User: An arginine projects from a strand of the outer-membrane lipoprotein LolB of Acidovorax, at the site where an antibody Fv is modelled.

The LolB target sequence is: MVAKPERPYWSGRLALQMEEESAQSFSALFELEGSEDQGELILLSPLGNTLGKLKWSSEGATLQTGQQEQTSHSLDALLAQVTGEAIPIKAIFDWLRGIETNAAGWVADLSALSQGRITAQRSDPKPKAILRIAFTH

The starting Fv is: VH: QVQLVQSGAEVKKPGASVKVSCKASGYNFLRGEIEWVRQAPRQGLEWMGEIIPRYGTTRLNQKFKDRVTMTRDTSTSTVYMELSSLRSEDTAVYYCARSPAGYAPDYWGQGTLVTVSS VL: DIVMTQTPLSLSVTPGQPASISCRSSQSLLDPLGFTLLYWYLHKPGQPPQLLIYEVSKRVSGVPDRFSGSGSGTDFTLKISRVEAEDVGVYYCMQSLQGPRTFGGGTKVEIK

Predicted starting complex, target first:
């Protein structure tokens, strides 16, 4: 089998914290592949068990959790079923490229991007949320 | 089920090299990382380094940097650790382990005993 | 390199009695995401190492409730509330904050 060149891939950890809670609301390992137009995000427990597998293309998005599969036009809504919060996956691709795109109330801080870190905040709607990503490319 | 199967025990003389293999199955080999950890007799665990199978890139413990090479073969889902210029203190059990997204070793191989004796 | 110091070096425990193992790191293990990257492994005779506890206090699925981890910053503890014969082995703490990953020197737990 020959691996296709030019499929971007990132892996690492992410954490979502709601400011009304003293602890993180969701955390996972992740594997991200592709682009905003076609890609795959796998969320994993710290020990590598699949929490959810999200795929998207021009034909829509699917979420697989265990043996169940859902289809939707809203990629971010599907992700929210696993993480508890709509995270702007398409904006994440801009952030990974160093572009501070604002999306759905999220504002990114890319000052540590060269160290493989992204912090983003959403202040409205409530509750306020902070997303932290540590990745390898 | 994730499985890491290592090559068999080896006996080597000082100054020689050893190459230990680690074949992965039960998960996507091109995702995550594989790490190498050793344990000398009556000693603790010592991390040697890791390899990212997708790219073949490595991060090595500085202690071993000049003597260790880690490689992989994506067609057989196998990683290799080669340690050169062997010394008697390199006698140890060598483990490979999977690290999902590079987080921490979760599934370990059975271990490979390497004995270095004159 | 982050130095991990474990005490005691060995424990001989009457079955059913508690055991406590201490691990100290040379620097804080808190990462930029708010995780404390401290792990506990058990190395039983004849088996590869087994991950018991991740991120200080989180038990791996299938690990009995009698194992608990605690601590913060640089000081961490693994407790076994009632030691059983199957708990015999060498316990290691490990940090994953910085490369190289480093382990404590180990604590051998035996039944007396």
């Amino acid at each position: 089998m020959v691996a296709k060149p030019e499929r971007p891939y990132w892996s690492g950890r992410l954490a979502l914290q709601m400011e009304e809670e003293s602890a993180q609301s969701f955390s996972a390992l992740f594997e991200l592949e592709g682009s905003e137009d076609q890609g795959e995000l796998i969320l994993l427990s710290p020990l590598g068990n699949t929490l959810g597998k999200l795929k998207w293309s021009s034909e829509g998005a699917t979420l697989q959790t265990g043996q169940q599969e859902q289809t939707s036009h809203s990629l971010d809504a599907l992700l929210a079923q696993v993480t508890g919060e709509a995270i702007p996956i398409k904006a994440i691709f801009d952030w990974l490229r160093g572009i501070e795109t604002n999306a759905a109330g999220w504002v990114a801080d890319l000052s540590a991007l060269s160290q493989g870190r992204i912090t983003a905040q959403r202040s409205d709607p409530k509750p306020k949320a902070i997303l932290r990503i540590a990745f390898t490319h | 089920q994730v499985q890491l199967v290592q090559s068999g025990a080896e006996v080597k003389k000082p100054g020689a090299s050893v190459k230990v293999s680690c074949k992965a199955s039960g998960y996507n080999f091109l995702r995550g990382e594989i790490e190498w950890v050793r344990q000398a007799p009556r000693q603790g665990l010592e991390w040697m380094g890791e390899i990212i199978p997708r790219y073949g890139t490595t991060r090595l413990n500085q202690k071993f940097k000049d003597r260790v090479t880690m490689t992989r073969d994506t067609s057989t889902s196998t990683v290799y650790m080669e340690l050169s210029s062997l010394r008697s203190e390199d006698t140890a059990v060598y483990y490979c382990a999977r690290s999902p997204a590079g987080y921490a070793p979760d599934y370990w191989g059975q271990g490979t005993l390497v004995t270095v004796s004159s | 390199d982050i130095v991990m110091t474990q005490t005691p070096l060995s424990l001989s425990v009457t079955p059913g009695q508690p055991a406590s193992i201490s691990c100290r790191s040379s620097q804080s293990l808190l990462d930029p995401l708010g995780f404390t990257l401290l792990y506990w492994y058990l190395h039983k005779p004849g088996q590869p190492p087994q991950l018991l506890i991740y991120e200080v206090s989180k038990r791996v699925s299938g690990v009995p409730d009698r194992f608990s981890g605690s601590g913060s910053g640089t000081d961490f503890t693994l407790k076994i509330s009632r030691v059983e014969a199957e708990d015999v082995g060498v316990y290691y703490c490990m940090q994953s904050l910085q490369g190289p990953r480093t382990f404590g020197g180990g604590t051998k737990v035996e039944i007396k």

What surrounds that arginine?

Expert: It is the target's R13, met by VL D31, VL L33 and VH Y103, numbering sequentially along each chain. Elsewhere the target offers an acidic patch at E31, E33 and E40, and a nonpolar loop at P46, L47 and G48. All structures and changes in binding here are computed, not measured.

User: Is binding worse or better with VL L33Y?

Expert: Worse, by prediction. In CDR-L1, the leucine lies against the target's R13, L14, R132 and A134, while its backbone hydrogen-bonds to Q24. The mutant has no reliable pose, so it is only an inference that a tyrosine ring fits this spot poorly.

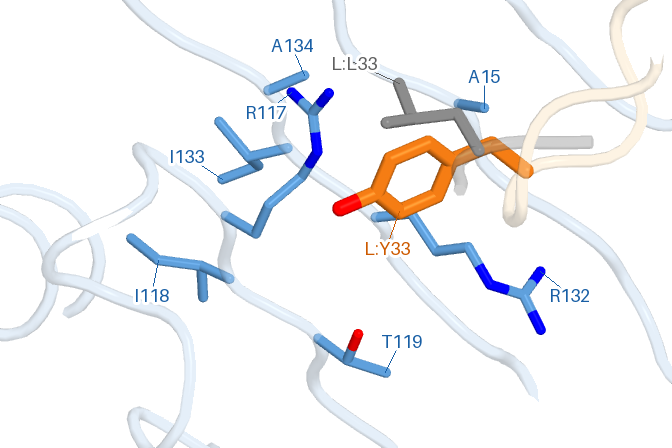
VL L33Y near the target's A15, R117, R132 and A134, with the old side chain gray, the new one orange and target residues blue. Throughout, dashed lines are the polar contacts of just the one model drawn; the description keeps to bonds found in a majority of the models.

User: Real talk, is VH A101F+Y103S bad news for binding?

Expert: Yes, predicted binding suffers. Both original CDR-H3 residues touch the target's L29, and the tyrosine also reaches R13 and P46. The mutant cannot be placed with confidence. Added bulk at one position or the missing ring at the other could be responsible.

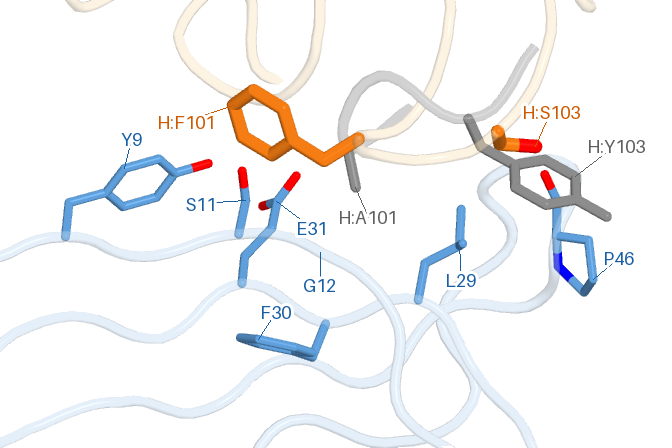
VH A101F+Y103S laid onto the earlier pose, near the target's L29, E31 and P46.

User: Would VH P100V count as affinity-maturing?

Expert: No, it erodes modelled affinity. This CDR-H3 proline rests on the target's G48, and the valine's placement is uncertain. Proline restricts the backbone, so it may help hold the loop in shape.

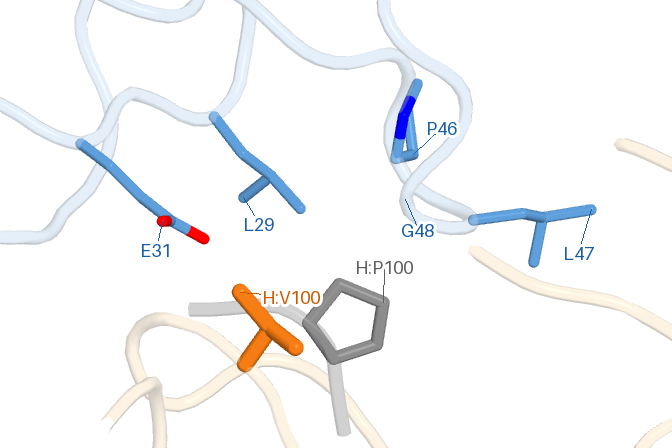
VH P100V beside the target's P46, L47 and G48.

User: I'm curious whether VH Y55F + VL P32L holds the target more firmly than the working design does.

Expert: No, less firmly, the prediction says. VH Y55 in CDR-H2 only grazes the target's Y9, and VL P32 in CDR-L1 leans on its R117. The mutant drops a hydroxyl and a backbone constraint, but without a dependable structure the contacts cannot explain the loss.

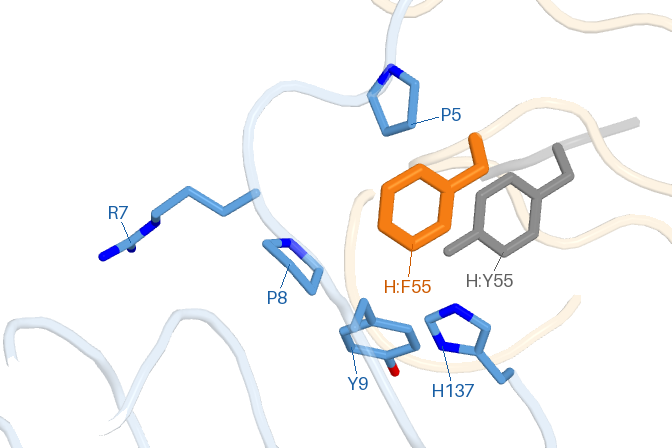
VH Y55F near the target's P5, Y9 and H137.

User: Is VH R54W an upgrade or a downgrade for binding?

Expert: A predicted downgrade. The CDR-H2 arginine lies against the target's Y9 and forms a salt bridge with its E33. No trustworthy pose emerges for tryptophan, which may be too bulky or poorly shaped to replace that polar contact.

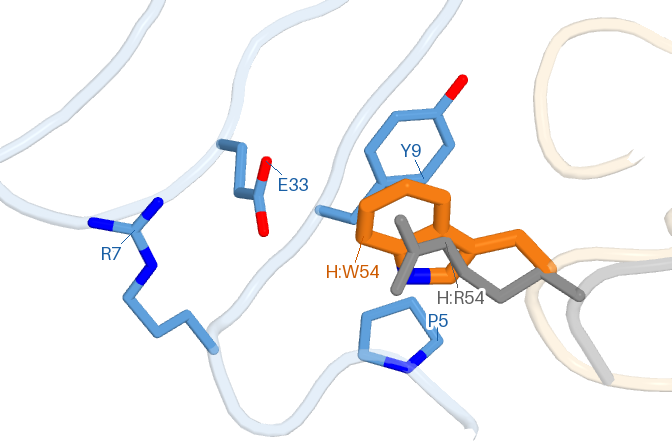
VH R54W with the target's P5, R7, Y9 and E33.

User: How does VL L33G+F35L change affinity?

Expert: It is expected to lower it. Glycine removes the side chain that covers the target's R13, L14, R132 and A134, and leucine replaces the ring touching its S27. Lost packing or a looser CDR-L1 is plausible, though the new contacts are unresolved.

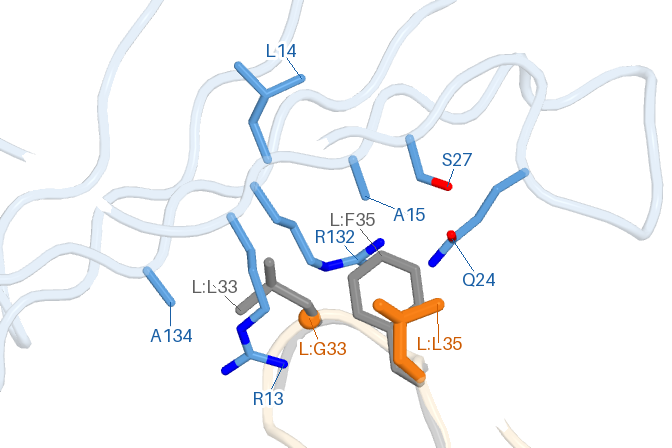
VL L33G+F35L laid onto the earlier pose, near the target's R13, S27, R132 and A134.

User: Does binding get worse or better with VH A101R+D106F?

Expert: Worse, as computed. The alanine sits on the target's L29, and the aspartate, also in CDR-H3, brushes its L47. A long, charged arginine may suit the nonpolar L29 poorly, but the pose is uncertain and either mutation could be at fault.

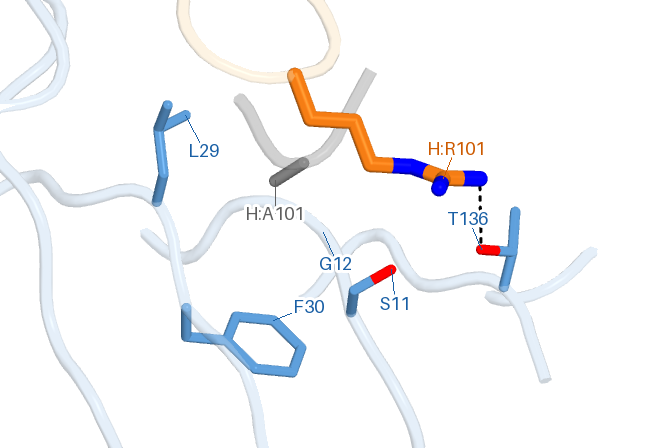
VH A101R near the target's S11, G12 and L29.

User: Is VH Y103S + VL V56A bad news for binding?

Expert: Yes, modelled binding drops. VH Y103 spans the target's R13, L29 and P46, whereas VL V56 in CDR-L2 makes no lasting contact. That makes the lost ring the likelier cause, although the mutant yields no convincing structure to check.

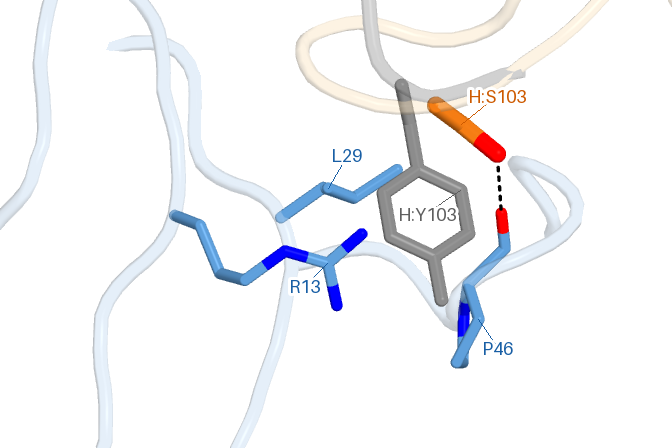
VH Y103S with the target's R13, L29 and P46.

User: Would VL P32D be considered affinity-maturing?

Expert: Yes, predicted affinity rises greatly, and this mutant replaces the start as the working design. Where proline simply rests against the target's R117, aspartate forms a salt bridge with it, the likely source of the gain.

Contacts shift across VH too. VH E33 hydrogen-bonds to the target's T136, VH R54 bonds to the backbone of its R7, and VH Y55 meets its H137, while VH P100 leaves G48.

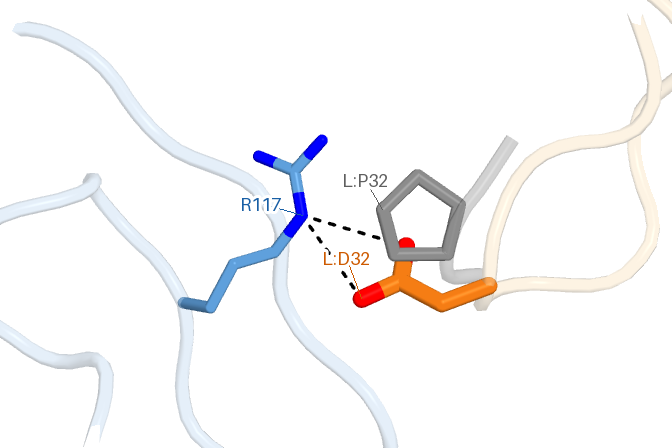
VL P32D beside the target's R117.

User: Does VH R31L + VL L33I leave the target bound more firmly than that working design does?

Expert: No, far less firmly, by prediction. VH R31 in CDR-H1 forms salt bridges with the target's E31, E33 and E40. Leucine touches E31 and I42 there but cannot pair with the acids. VL I33 keeps the target's R13, R132, A134 and Q24 but gives up L14, A15 and I133.

The VH contacts gained with VL P32D also vanish, though new backbone hydrogen bonds reach the target's E31. Leaving the acidic patch without its polar side-chain partner probably hurts, but the two mutations' shares are unknown.

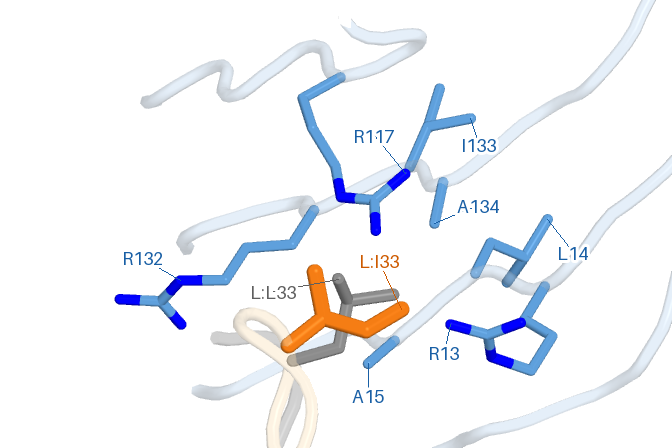
VL L33I among the target's R13, L14, A15, R132, I133 and A134.

User: For binding, is VL L33W+G34L an upgrade or a downgrade?

Expert: A downgrade in the model. Tryptophan retains the target's A15, R132, I133 and A134 and the backbone bond to Q24, but loses R13 and L14. VL G34 skims the target's Q24, and its replacement finds no stable contact. The extra bulk seems to fit less well, though losing glycine's flexibility could also matter.

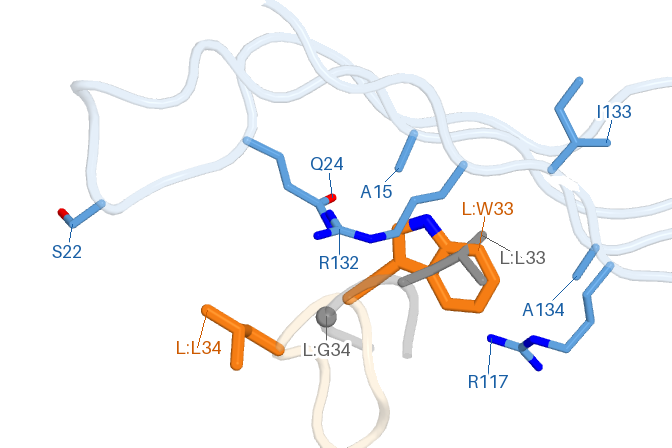
VL L33W+G34L near the target's A15, Q24, R132 and A134.

User: What does VH Y55D+Y103S do to affinity?

Expert: It lowers computed affinity sharply. In the working design, VH Y55 lies against the target's Y9 and H137 and hydrogen-bonds to the Y9 backbone, whereas aspartate offers only a hydrogen bond to H137. VH S103 keeps the target's L29 and bonds to the backbone of P46, but the ring's packing on R13 and P46 is gone. Neighbouring contacts rearrange, and the new polar bonds apparently cannot make up for the lost aromatic surface.

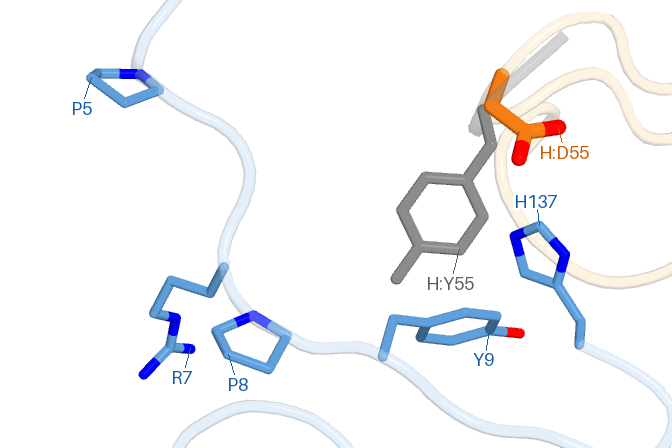
VH Y55D near the target's Y9 and H137.

User: Is binding worse or better with VH R54Y?

Expert: Better, by prediction, and the mutation joins VL P32D in the working design. Tyrosine keeps arginine's packing on the target's Y9 and E33 and its bond to the R7 backbone. It trades the E33 salt bridge for a hydrogen bond and also reaches the target's P5.

Elsewhere, the VH G32 backbone bonds to the target's E31, VH P100 returns to G48, and VH E33 releases T136. A ring tipped with a hydroxyl may combine packing and polar contact in a way tryptophan cannot, although that comparison spans different backgrounds.

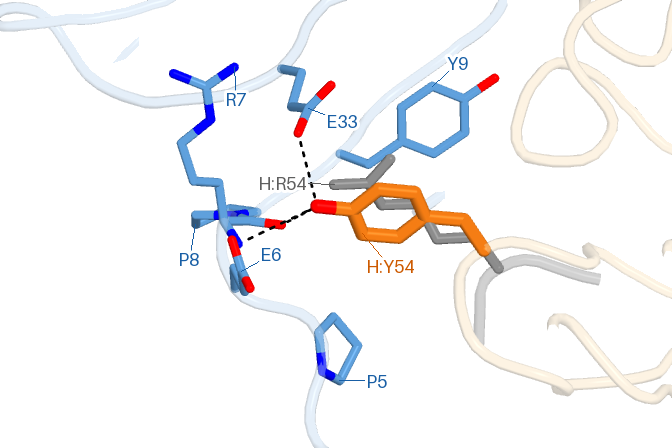
VH R54Y with the target's P5, R7, Y9 and E33.

User: Plainly, is VL D31N bad news for binding?

Expert: Yes, predicted binding suffers badly. This CDR-L1 aspartate forms a salt bridge with the target's R13. Asparagine is nearly the same size but neutral, which points to the charge as what matters, though the mutant has no settled pose.

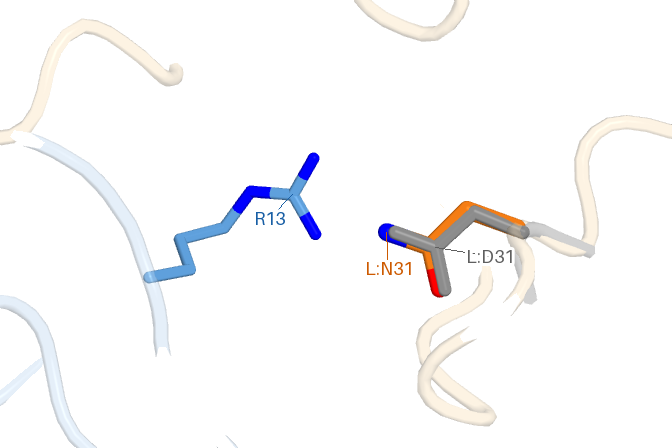
VL D31N laid onto the earlier pose, beside the target's R13.

User: Would VH R31H+Y103I mature affinity?

Expert: No, modelled affinity stays about flat, so the working design is unchanged. Histidine still touches the target's Y9 and E31, and hydrogen bonds to E31 and E33 replace arginine's salt bridges. Isoleucine holds the target's L29 but loses R13 and P46, while VL E55 picks up P46. Polar contact at the acidic patch and nonpolar bulk at L29 may be enough, or one mutation may offset the other.

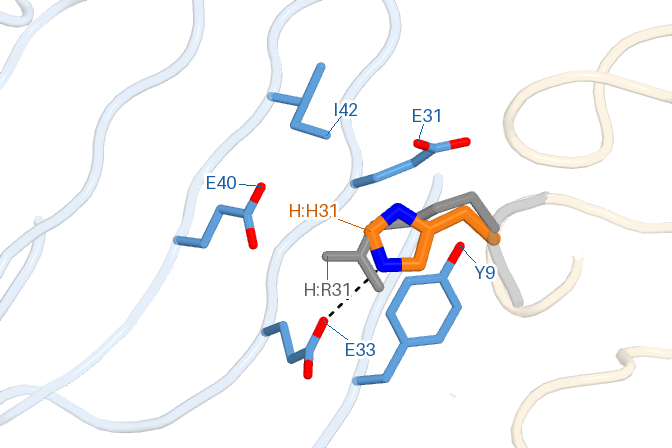
VH R31H near the target's Y9, E31, E33 and E40.

User: I wonder whether VH D106I + VL F35T grips the target more firmly than the working design.

Expert: Yes, more firmly in the prediction, and both mutations carry forward. Isoleucine settles against the target's L47, which aspartate hardly reaches, and VH Y107 gains a hydrogen bond to the L47 backbone. Threonine gives up phenylalanine's packing on the target's R13 and S27, only grazing R13, and VL L33 loses I133. A nonpolar partner for L47 is an appealing explanation, but neither mutation appears alone.

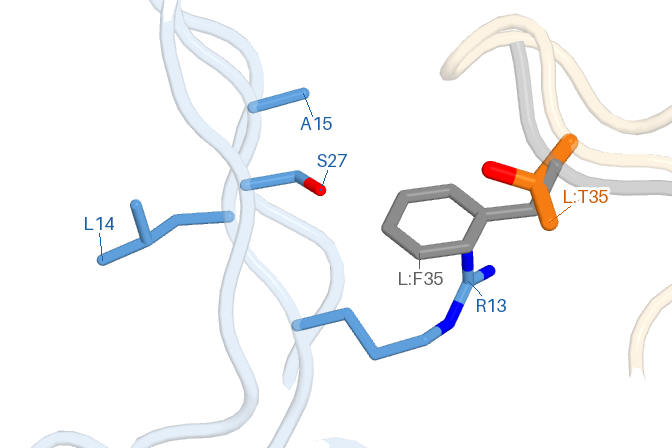
VL F35T near the target's R13 and S27.

User: Is VH Y54R an upgrade or a downgrade on this background?

Expert: A computed downgrade, so tyrosine stays. Arginine forms salt bridges with the target's E6 and E33 and keeps Y9 and the R7 backbone, but loses P5. VL T35 also gains a hydrogen bond to the target's Q24. Tyrosine's fit seems worth more here than charge pairing, perhaps because charged groups are costly to pull away from water.

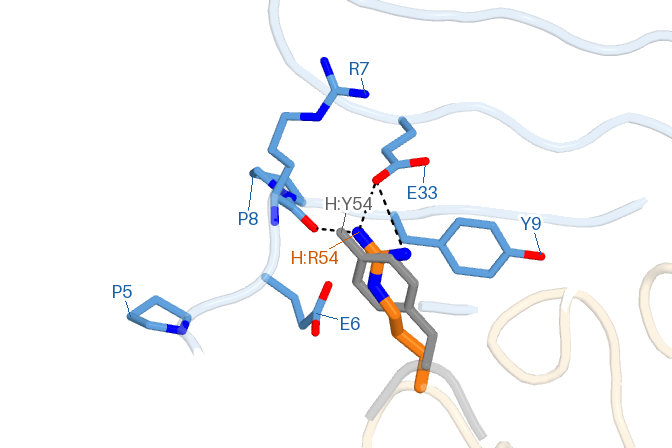
VH Y54R with the target's P5, E6, R7, Y9 and E33.

User: Which design ranks highest overall?

Expert: The one carrying VH R54Y+D106I and VL P32D+F35T. It is predicted to bind far better than the start, and its interface is modelled with confidence.

Its sequence is: VH: QVQLVQSGAEVKKPGASVKVSCKASGYNFLRGEIEWVRQAPRQGLEWMGEIIPYYGTTRLNQKFKDRVTMTRDTSTSTVYMELSSLRSEDTAVYYCARSPAGYAPIYWGQGTLVTVSS VL: DIVMTQTPLSLSVTPGQPASISCRSSQSLLDDLGTTLLYWYLHKPGQPPQLLIYEVSKRVSGVPDRFSGSGSGTDFTLKISRVEAEDVGVYYCMQSLQGPRTFGGGTKVEIK

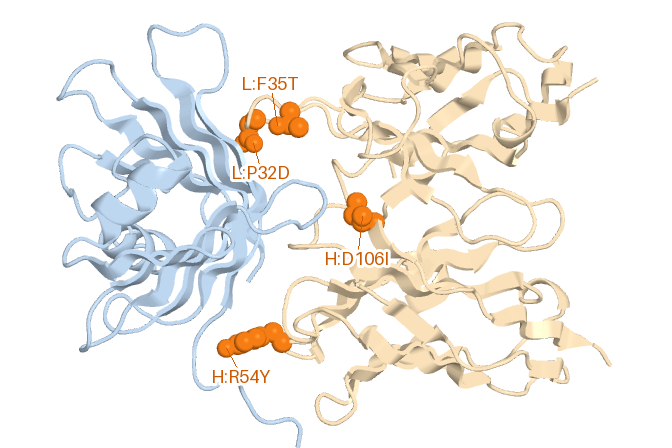
The whole final complex, with the target pale blue, the binder pale orange and side chains that differ from the start as orange spheres.

User: What does this target want from a binder?

Expert: The predictions favor acids in CDR-L1 facing the target's arginines, with VL D31 at R13 and VL D32 at R117. Single mutations at both positions have large computed effects. Beside them, leucine is preferred at VL position 33, covering the target's R13, L14, A15, R132 and A134.

Around the target's P5, Y9 and H137, they favor tyrosines at VH positions 54 and 55. The acidic patch suits a hydrogen-bond donor at VH position 31, either arginine or possibly histidine. The target's L29 and its P46 to L47 to G48 loop suit nonpolar partners: VH P100, a small VH A101, a substantial side chain such as VH Y103, and probably VH I106, supported by VL Y54 and VL V60.

The predictions argue against neutralizing VL D31, putting tyrosine at VL position 33, tryptophan at VH position 54 or valine at VH position 100. Less certainly, since the evidence comes from paired mutations, they also disfavor glycine, isoleucine or tryptophan in place of VL L33, leucine in place of VH R31, aspartate in place of VH Y55, bulk in place of VH A101, and serine in place of VH Y103.